Researcher: The target is methionine--tRNA ligase: MEDVTFDDFKKLDLRVAEIKACEDVKGADRLYHLTIDLGEERHIVAGIKGHYEKEELIGKRIIMVANLAPRTIRGITSHGMLLAASNSDKSSVVLVVADKDIPNGSSVS

The starting antibody Fv, with heavy (HC) and light (LC) chains each numbered sequentially, is: VH: QVQLQQSGPRLVRPSQTLSLTCAISGDSVSSFYQEWSWIRQSPSRGLEWLGRTLYAIVWWDDYAVSVKSRITVNPDTSRNQFTLQLNSVTPEDTALYYCARTSLEYSEDTGLEDYWGQGTLVTVSS VL: QSALTQPASVSGSPGQSITISCTGTSSNIGYDGYVSWYQQHPDKAPKVLLYEDSKRPSGVSSRFSGSKSGNTASLTISGLQAEDQADYHCSSLASGNVYVFGGGTKLTVL

Predicted complex (target, then binder):
């Protein structure tokens, strides 16, 4: 695996965002449709259904790539991607979150 | 211009492991929420979905109940392929095996939803 | 045997319309599962005709249409042509993150 340059790293717009709503996605049983707040409302999809229930996601302050090219999946246009950690056998998948309170939309570096 | 090319043995003895490989060109096995599936076909059972792997922030593997205890579908990002392993085979596993990209997402980039490999007829016999 | 029920065979004359049914349960088609339809000519892999119940991929003739109501999906082929003679399969997403297929329907063009 090649090293990334610092200029490549700077291309990522990493942000803190708060999950405000979570819905199932018809025809995609591993996806949630998340409504998030990063200083403005945004919609993303995340393949974490089965590792998290909807209720426990509301209010979490996740870390996301805010400038990922949009993709449309099952009629939902996703603008960004959250970060998650997983162990080697995928029995544990956890979201990367802000350790302390900080405003929605705060930059991450 | 997605293409799936299958390889693997055509004869496997009972109790052994059936291993098949599906090489992908024109797409990535790690493309977000693309379903990489194995499907088999026999005269007695018709088409039978066996399982899939897909990448969606993490890797997801889902398998048909009928084979769940014996099957593994593995992605290989370095070779851009995915594999089927079916353990403890019996003559009932004799079938024509297909790999497929079975995403139902309509994409302007591809124009098509599904792509299928050429098929591999696998016989399980002593 | 098959989780989805299709007629074993259907026939029609050139120019006619025919309909192939695909009946499931509340755990698949009735569970809000998307239905796909596949056409398979002899010695060929299946090719998708319809996805998400009624949508056509690019390059599929508008003579193929689909509908779904309750636990039953239908494929209609209008203006039947000799080249339509093939096997037709339905599939559905089912609860538990799995896909199920119908038993297949052999269409004969008379």
């Amino acid at each position: 695996m090649e090293d990334v340059t610092f200029d490549d790293f700077k291309k990522l717009d990493l942000r803190v965002a708060e999950i405000k709503a979570c819905e199932d996605v018809k025809g995609a049983d591993r996806l949630y449709h998340l409504t998030i707040d990063l200083g403005e409302e945004r919609h993303i999809v995340a393949g974490i259904k089965g590792h998290y229930e909807k209720e426990e996601l509301i209010g979490k302050r996740i870390i996301m790539v805010a400038n990922l090219a949009p993709r449309t999946i099952r009629g939902i246009t996703s603008h960004g991607m959250l970060l998650a950690a997983s162990n080697s056998d995928k029995s544990s998948v956890v979201l990367v979150v802000a350790d302390k309170d900080i405003p929605n939309g705060s930059s991450v570096s | 211009q997605v293409q799936l090319q299958q390889s693997g043995p055509r004869l496997v003895r009972p109790s052994q492991t059936l291993s098949l490989t599906c090489a992908i060109s024109g797409d990535s096995v790690s493309s977000f929420y693309q379903e990489w599936s194995w499907i088999r076909q026999s005269p007695s059972r018709g088409l039978e979905w066996l399982g899939r792997t897909l990448y969606a922030i993490v890797w997801w593997d889902d398998y048909a109940v009928s084979v769940k205890s014996r099957i593994t579908v593995n992605p290989d990002t370095s070779r851009n392929q995915f594999t089927l392993q079916l353990n403890s085979v019996t003559p009932e596993d004799t079938a024509l095996y297909y790999c497929a990209r079975t995403s139902l997402e309509y994409s302007e980039d591809t124009g098509l939803e599904d792509y299928w490999g050429q098929g591999t007829l696998v016989t399980v016999s002593s | 045997q098959s989780a989805l029920t299709q007629p074993a065979s259907v026939s029609g004359s050139p120019g006619q319309s025919i309909t192939i049914s695909c009946t499931g349960t509340s755990s698949n088609i009735g569970y809000d599962g998307y239905v796909s339809w596949y056409q398979q000519h002899p010695d060929k892999a299946p090719k998708v005709l319809l996805y998400e119940d009624s949508k056509r991929p690019s390059g599929v003739s508008s003579r193929f249409s689909g509908s779904k109501s309750g636990n039953t999906a239908s494929l209609t082929i209008s203006g039947l042509q000799a080249e339509d003679q093939a096997d037709y399969h339905c599939s559905s997403l089912a609860s538990g993150n799995v896909y199920v297929f119908g038993g297949g329907t052999k269409l004969t063009v008379l």

Modeller: All structures and binding outcomes here are computed, not measured.

Researcher: Estimate whether HC L104D with LC D32K improves, impairs or maintains binding.

Modeller: It likely impairs it severely. HC D104 trades leucine's packing and backbone hydrogen bond for a salt bridge to target R74, but the pose shifts and LC E52 loses its own bridge there. LC K32 forfeits the bridge to target K26, which probably repels it.

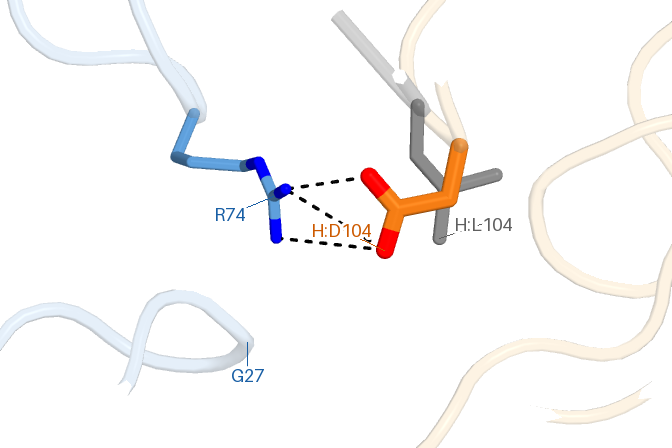
HC L104D near target G27 and R74, with the old side chain gray, the new orange and the target blue. Throughout, dashed lines are the polar contacts of just the one model drawn; the discussion ignores those that don't recur across predictions.

Researcher: How does LC D32L with LC Y99G fare against the baseline?

Modeller: It is predicted to fare worse. Leucine cannot keep the salt bridge to target K26, and glycine removes a slight contact with target R74. The lost charge pair may matter more.

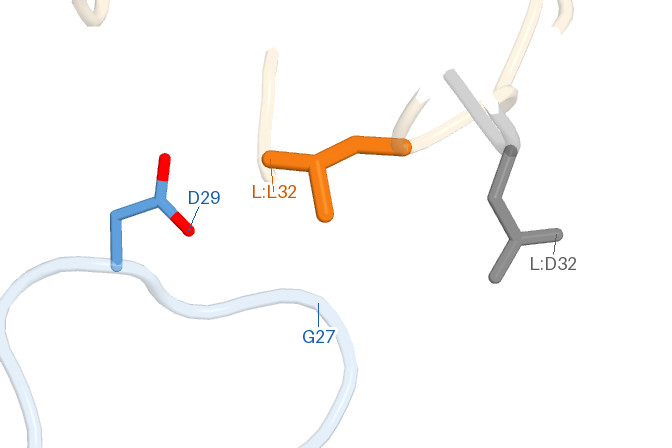
LC D32L near target G27 and D29, with the old binder overlaid on the new pose.

Researcher: Does HC L104Y with HC E105Q do anything to binding?

Modeller: Not really; it is predicted to be neutral, so the baseline stays. The new residues only graze target I73 and R74, suggesting that the original packing there is replaceable.

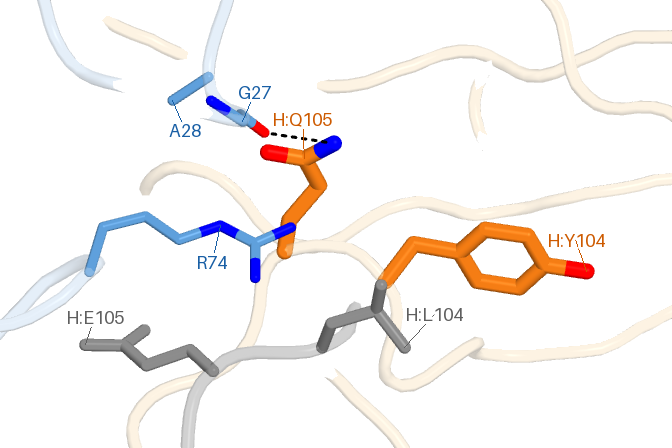
HC L104Y and E105Q near target G27, A28 and R74, with the old binder overlaid.

Researcher: Would HC W60Y with LC Y34K be a gain or a loss?

Modeller: A predicted loss. HC Y60 keeps the hydrogen bond to target G47's backbone but covers less surface. LC K34 loses tyrosine's packing against target K26 and G27, perhaps because lysine suits that positive neighbourhood poorly.

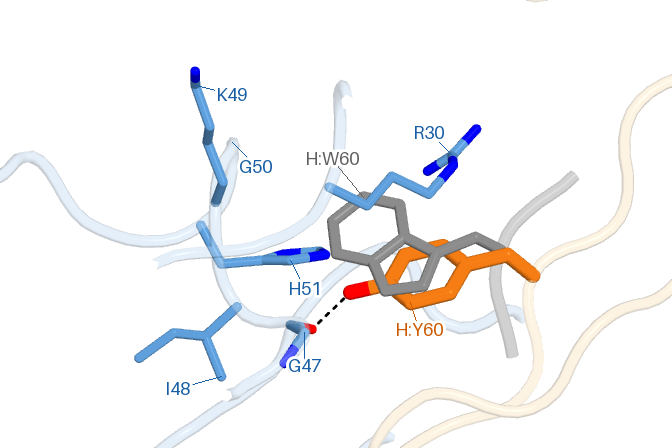
HC W60Y near target R30 and G47 through H51.

Researcher: Does HC V58L with LC N97E impair binding?

Modeller: Yes, greatly, in the prediction. HC L58 adds contact with target K90, and LC E97 hydrogen-bonds to the backbone of target D29 and R30. Those gains don't explain the drop, though HC Y33 loses packing against target R30, and HC W60 against target I48.

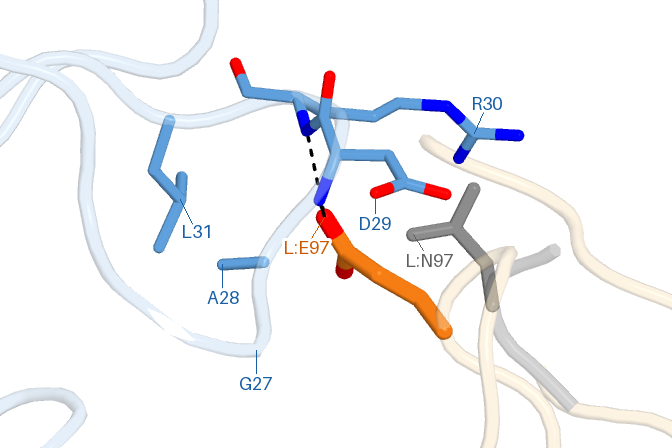
LC N97E near target D29 and R30, with the old binder overlaid.

Researcher: Estimate the effect of HC W59E with LC Y34H.

Modeller: It likely impairs binding severely. Glutamate only brushes target K90, where tryptophan packed, and histidine lets go of target K26 and G27. Opposite charge apparently does not guarantee a salt bridge.

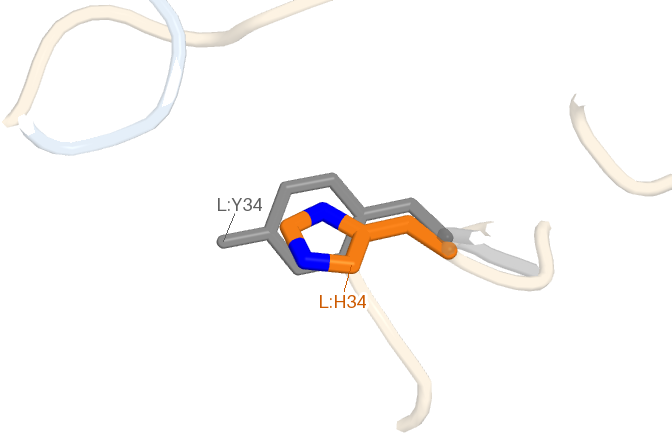
LC Y34H with the old binder overlaid and no target residue close enough to draw.

Researcher: How does the mutant with HC F32I and HC Y33Q fare?

Modeller: Far worse, by prediction. The original rings cover hydrophobic target L31, V45, I73 and M81. Removing both plausibly costs an anchor, but the mutant cannot be placed reliably, so its contacts are unknown.

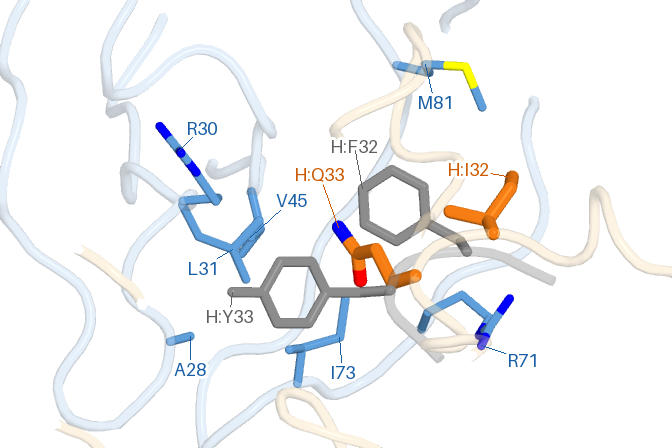
HC F32I and Y33Q with target L31, V45, I73 and M81.

Researcher: Does HC W60Y with HC E105V change binding at all?

Modeller: Yes, it strengthens predicted binding and becomes the baseline. HC Y60 retains the hydrogen bond to target G47. HC V105 packs against target R71 as well as I73, while HC L104 and Y106 pair backbones with target R74 and T72. Valine favors extended backbones, which may help that pairing.

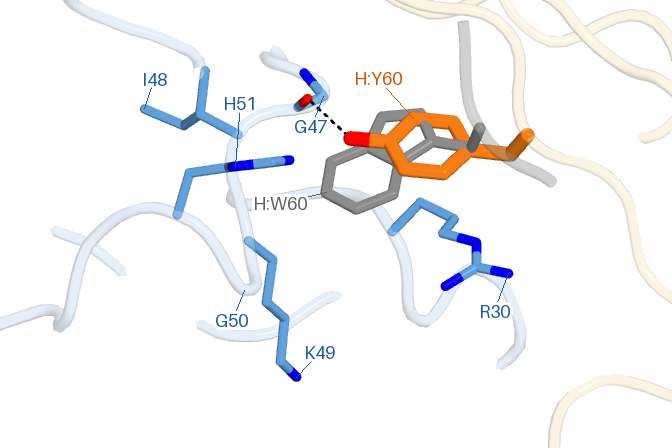
HC W60Y beside target R30, G47, I48 and H51.

Researcher: Would HC R52D with HC V58Q be a gain or a loss?

Modeller: A computed loss. HC D52 removes a positive charge near target R30 but finds no steady partner. HC Q58 additionally reaches target S86, yet HC V105's packing and HC L104's backbone pairing disappear, possibly outweighing both changes.

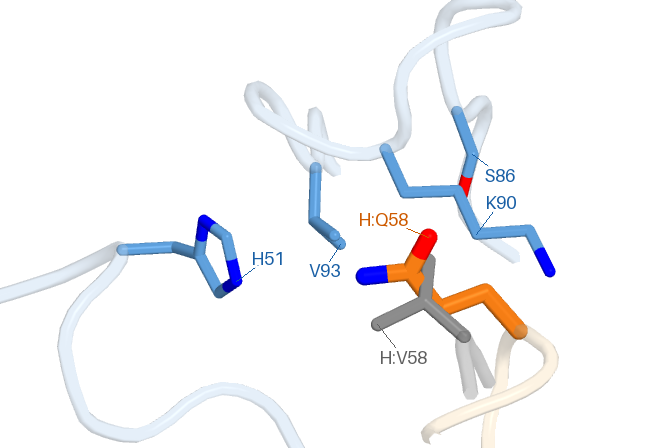
HC V58Q near target S86, K90 and V93.

Researcher: Does HC I57V with HC Y60D impair binding?

Modeller: Yes, modelled binding falls sharply. HC V57 packs more closely around target I48, L82 and A84, but HC D60 loses the hydrogen bond to target G47 and the pose shifts. Aspartate is probably too short to replace the ring.

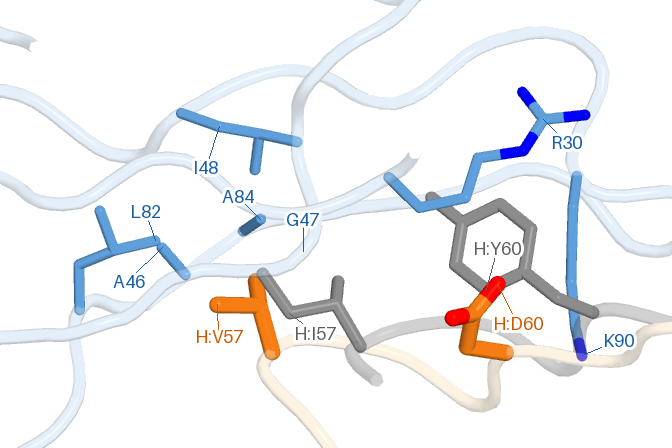
HC I57V and Y60D near target R30, G47, I48 and L82.

Researcher: Estimate what HC F32L with HC I57T does to binding.

Modeller: It likely improves it, and both mutations join the baseline. HC L32 gives up target I73, keeps target M81 and hydrogen-bonds through its backbone to target R71. HC T57 replaces isoleucine's glancing contacts with packing against target G47 and I48 and a hydrogen bond to that glycine's backbone, which seems to suit a small polar residue.

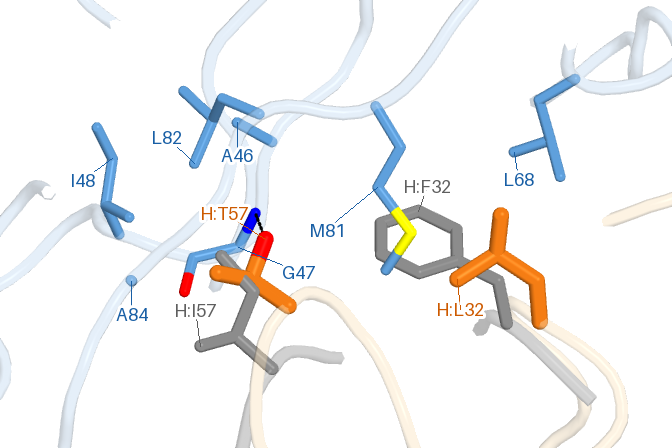
HC F32L and I57T near target G47, I48 and M81.

Researcher: How does HC L54F with HC L104S fare?

Modeller: Better, in the prediction, and both carry forward. HC F54 lies against target R30, where leucine made no lasting contact; aromatic faces often suit arginine. HC S104 loses backbone pairing with target R74, but HC R52 gains a salt bridge to target D29, and HC Y33 a hydrogen bond to target S78. Neither mutation can be credited alone.

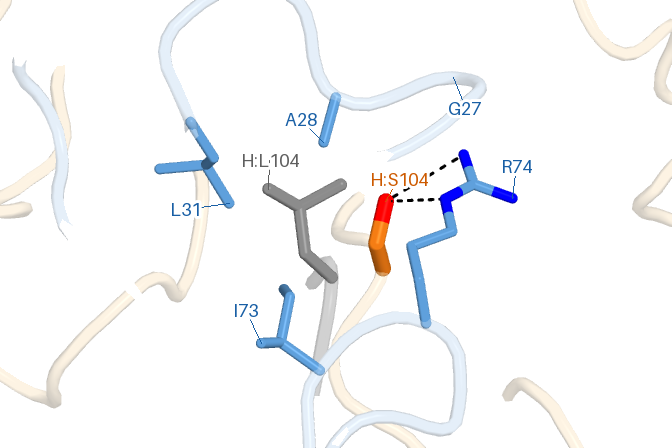
HC L104S near target G27, I73 and R74.

Researcher: Does HC R52E with LC L93K do anything to binding?

Modeller: Yes, it is expected to weaken it. HC E52 loses the bridge to target D29 without pairing with target R30. LC K93 swaps leucine's packing for a hydrogen bond to target G27's backbone and brings positive charge near target R74, probably unfavorably.

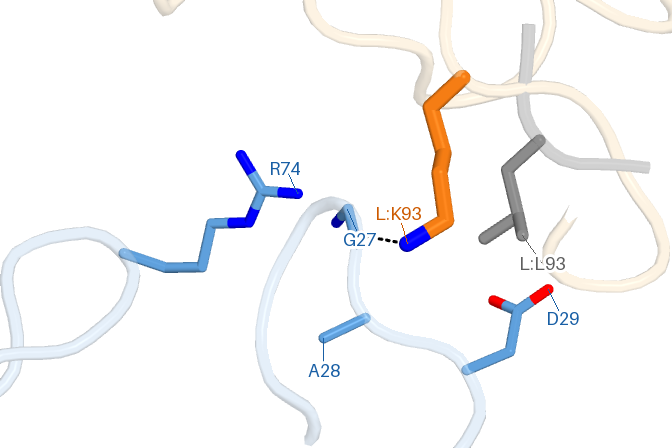
LC L93K near target G27, D29 and R74.

Researcher: Would HC Y60L with HC E108L be a gain or a loss?

Modeller: A large predicted loss. HC L60 still touches target R30 and G47, but its side chain cannot hydrogen-bond. HC position 108 has no stable contact before or after, which points tentatively to the missing bond with target G47.

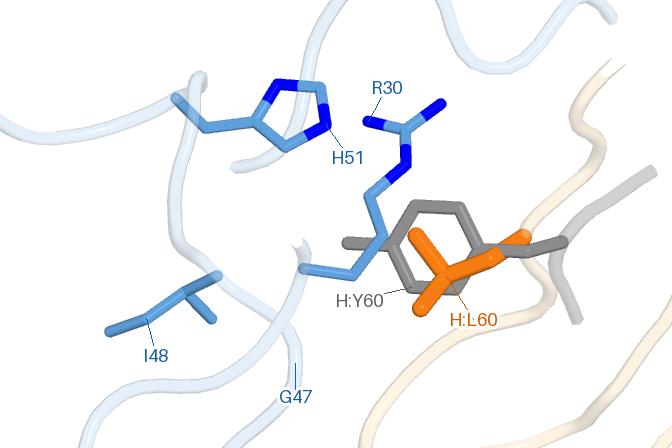
HC Y60L near target R30 and G47.

Researcher: Does HC T57M with LC L93Y impair binding?

Modeller: Yes, heavily, as modelled. Methionine reaches target L82 and A84 but sacrifices threonine's hydrogen bond to target G47. LC Y93 adds a bond to target D29's backbone, while HC R52 and LC N97 lose their polar links to that residue. The extra bulk may disturb both sites.

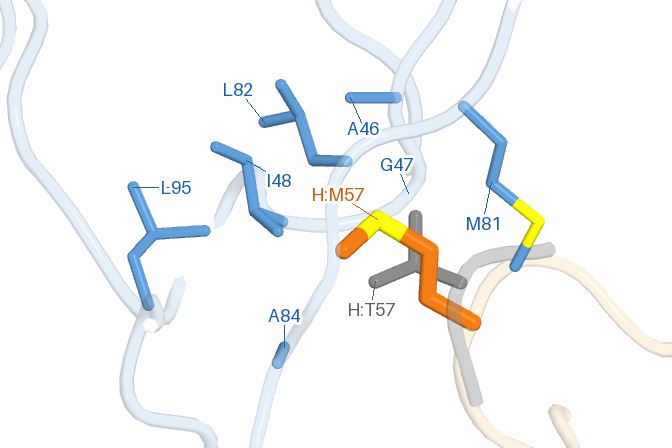
HC T57M near target G47, I48, L82 and A84.

Researcher: Estimate the effect of HC A56K with LC Y34E.

Modeller: It likely impairs binding severely. No reliable pose emerges, so explanations are guesses. Lysine may crowd target L31 and G47, which alanine skims, and glutamate removes the ring resting against target K26, G27 and R74.

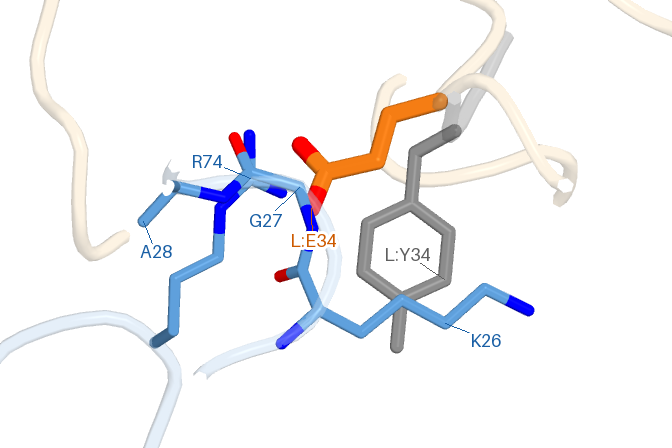
LC Y34E laid onto the earlier pose, near target K26, G27 and R74.

Researcher: Which design is best overall?

Modeller: The one carrying HC F32L, L54F, I57T, W60Y, L104S and E105V, with LC unchanged. It has a confidently modelled interface and is predicted to bind far better than the start: VH: QVQLQQSGPRLVRPSQTLSLTCAISGDSVSSLYQEWSWIRQSPSRGLEWLGRTFYATVWYDDYAVSVKSRITVNPDTSRNQFTLQLNSVTPEDTALYYCARTSSVYSEDTGLEDYWGQGTLVTVSS VL: QSALTQPASVSGSPGQSITISCTGTSSNIGYDGYVSWYQQHPDKAPKVLLYEDSKRPSGVSSRFSGSKSGNTASLTISGLQAEDQADYHCSSLASGNVYVFGGGTKLTVL

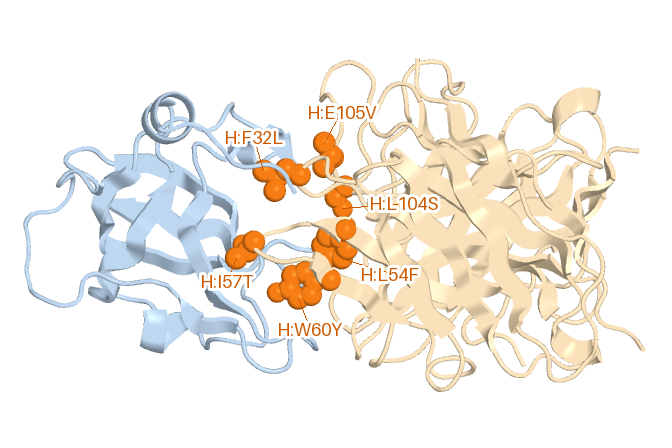
The final complex, with the target pale blue, the binder pale orange and changed side chains as orange spheres.

Researcher: What does this target want from a binder?

Modeller: The mutations come in pairs, so individual preferences are inferred. The predictions favor hydrogen bonds to target G47's backbone from small, polar HC T57 and aromatic HC Y60. Around target D29 and R30, they favor salt bridges from HC R52 and D62, a ring at HC F54, polar LC N97 and nonpolar LC L93. Hydrophobic HC L32, Y33 and V105 cover target M81, V45 and I73, while aromatic LC Y34 and acidic LC D32 and E52 meet target K26 and R74.

They disfavor reversing the charge of LC D32 or HC R52, replacing LC Y34, removing both rings at HC 32 and 33, and giving up the hydrogen bonds to target G47, even for extra packing.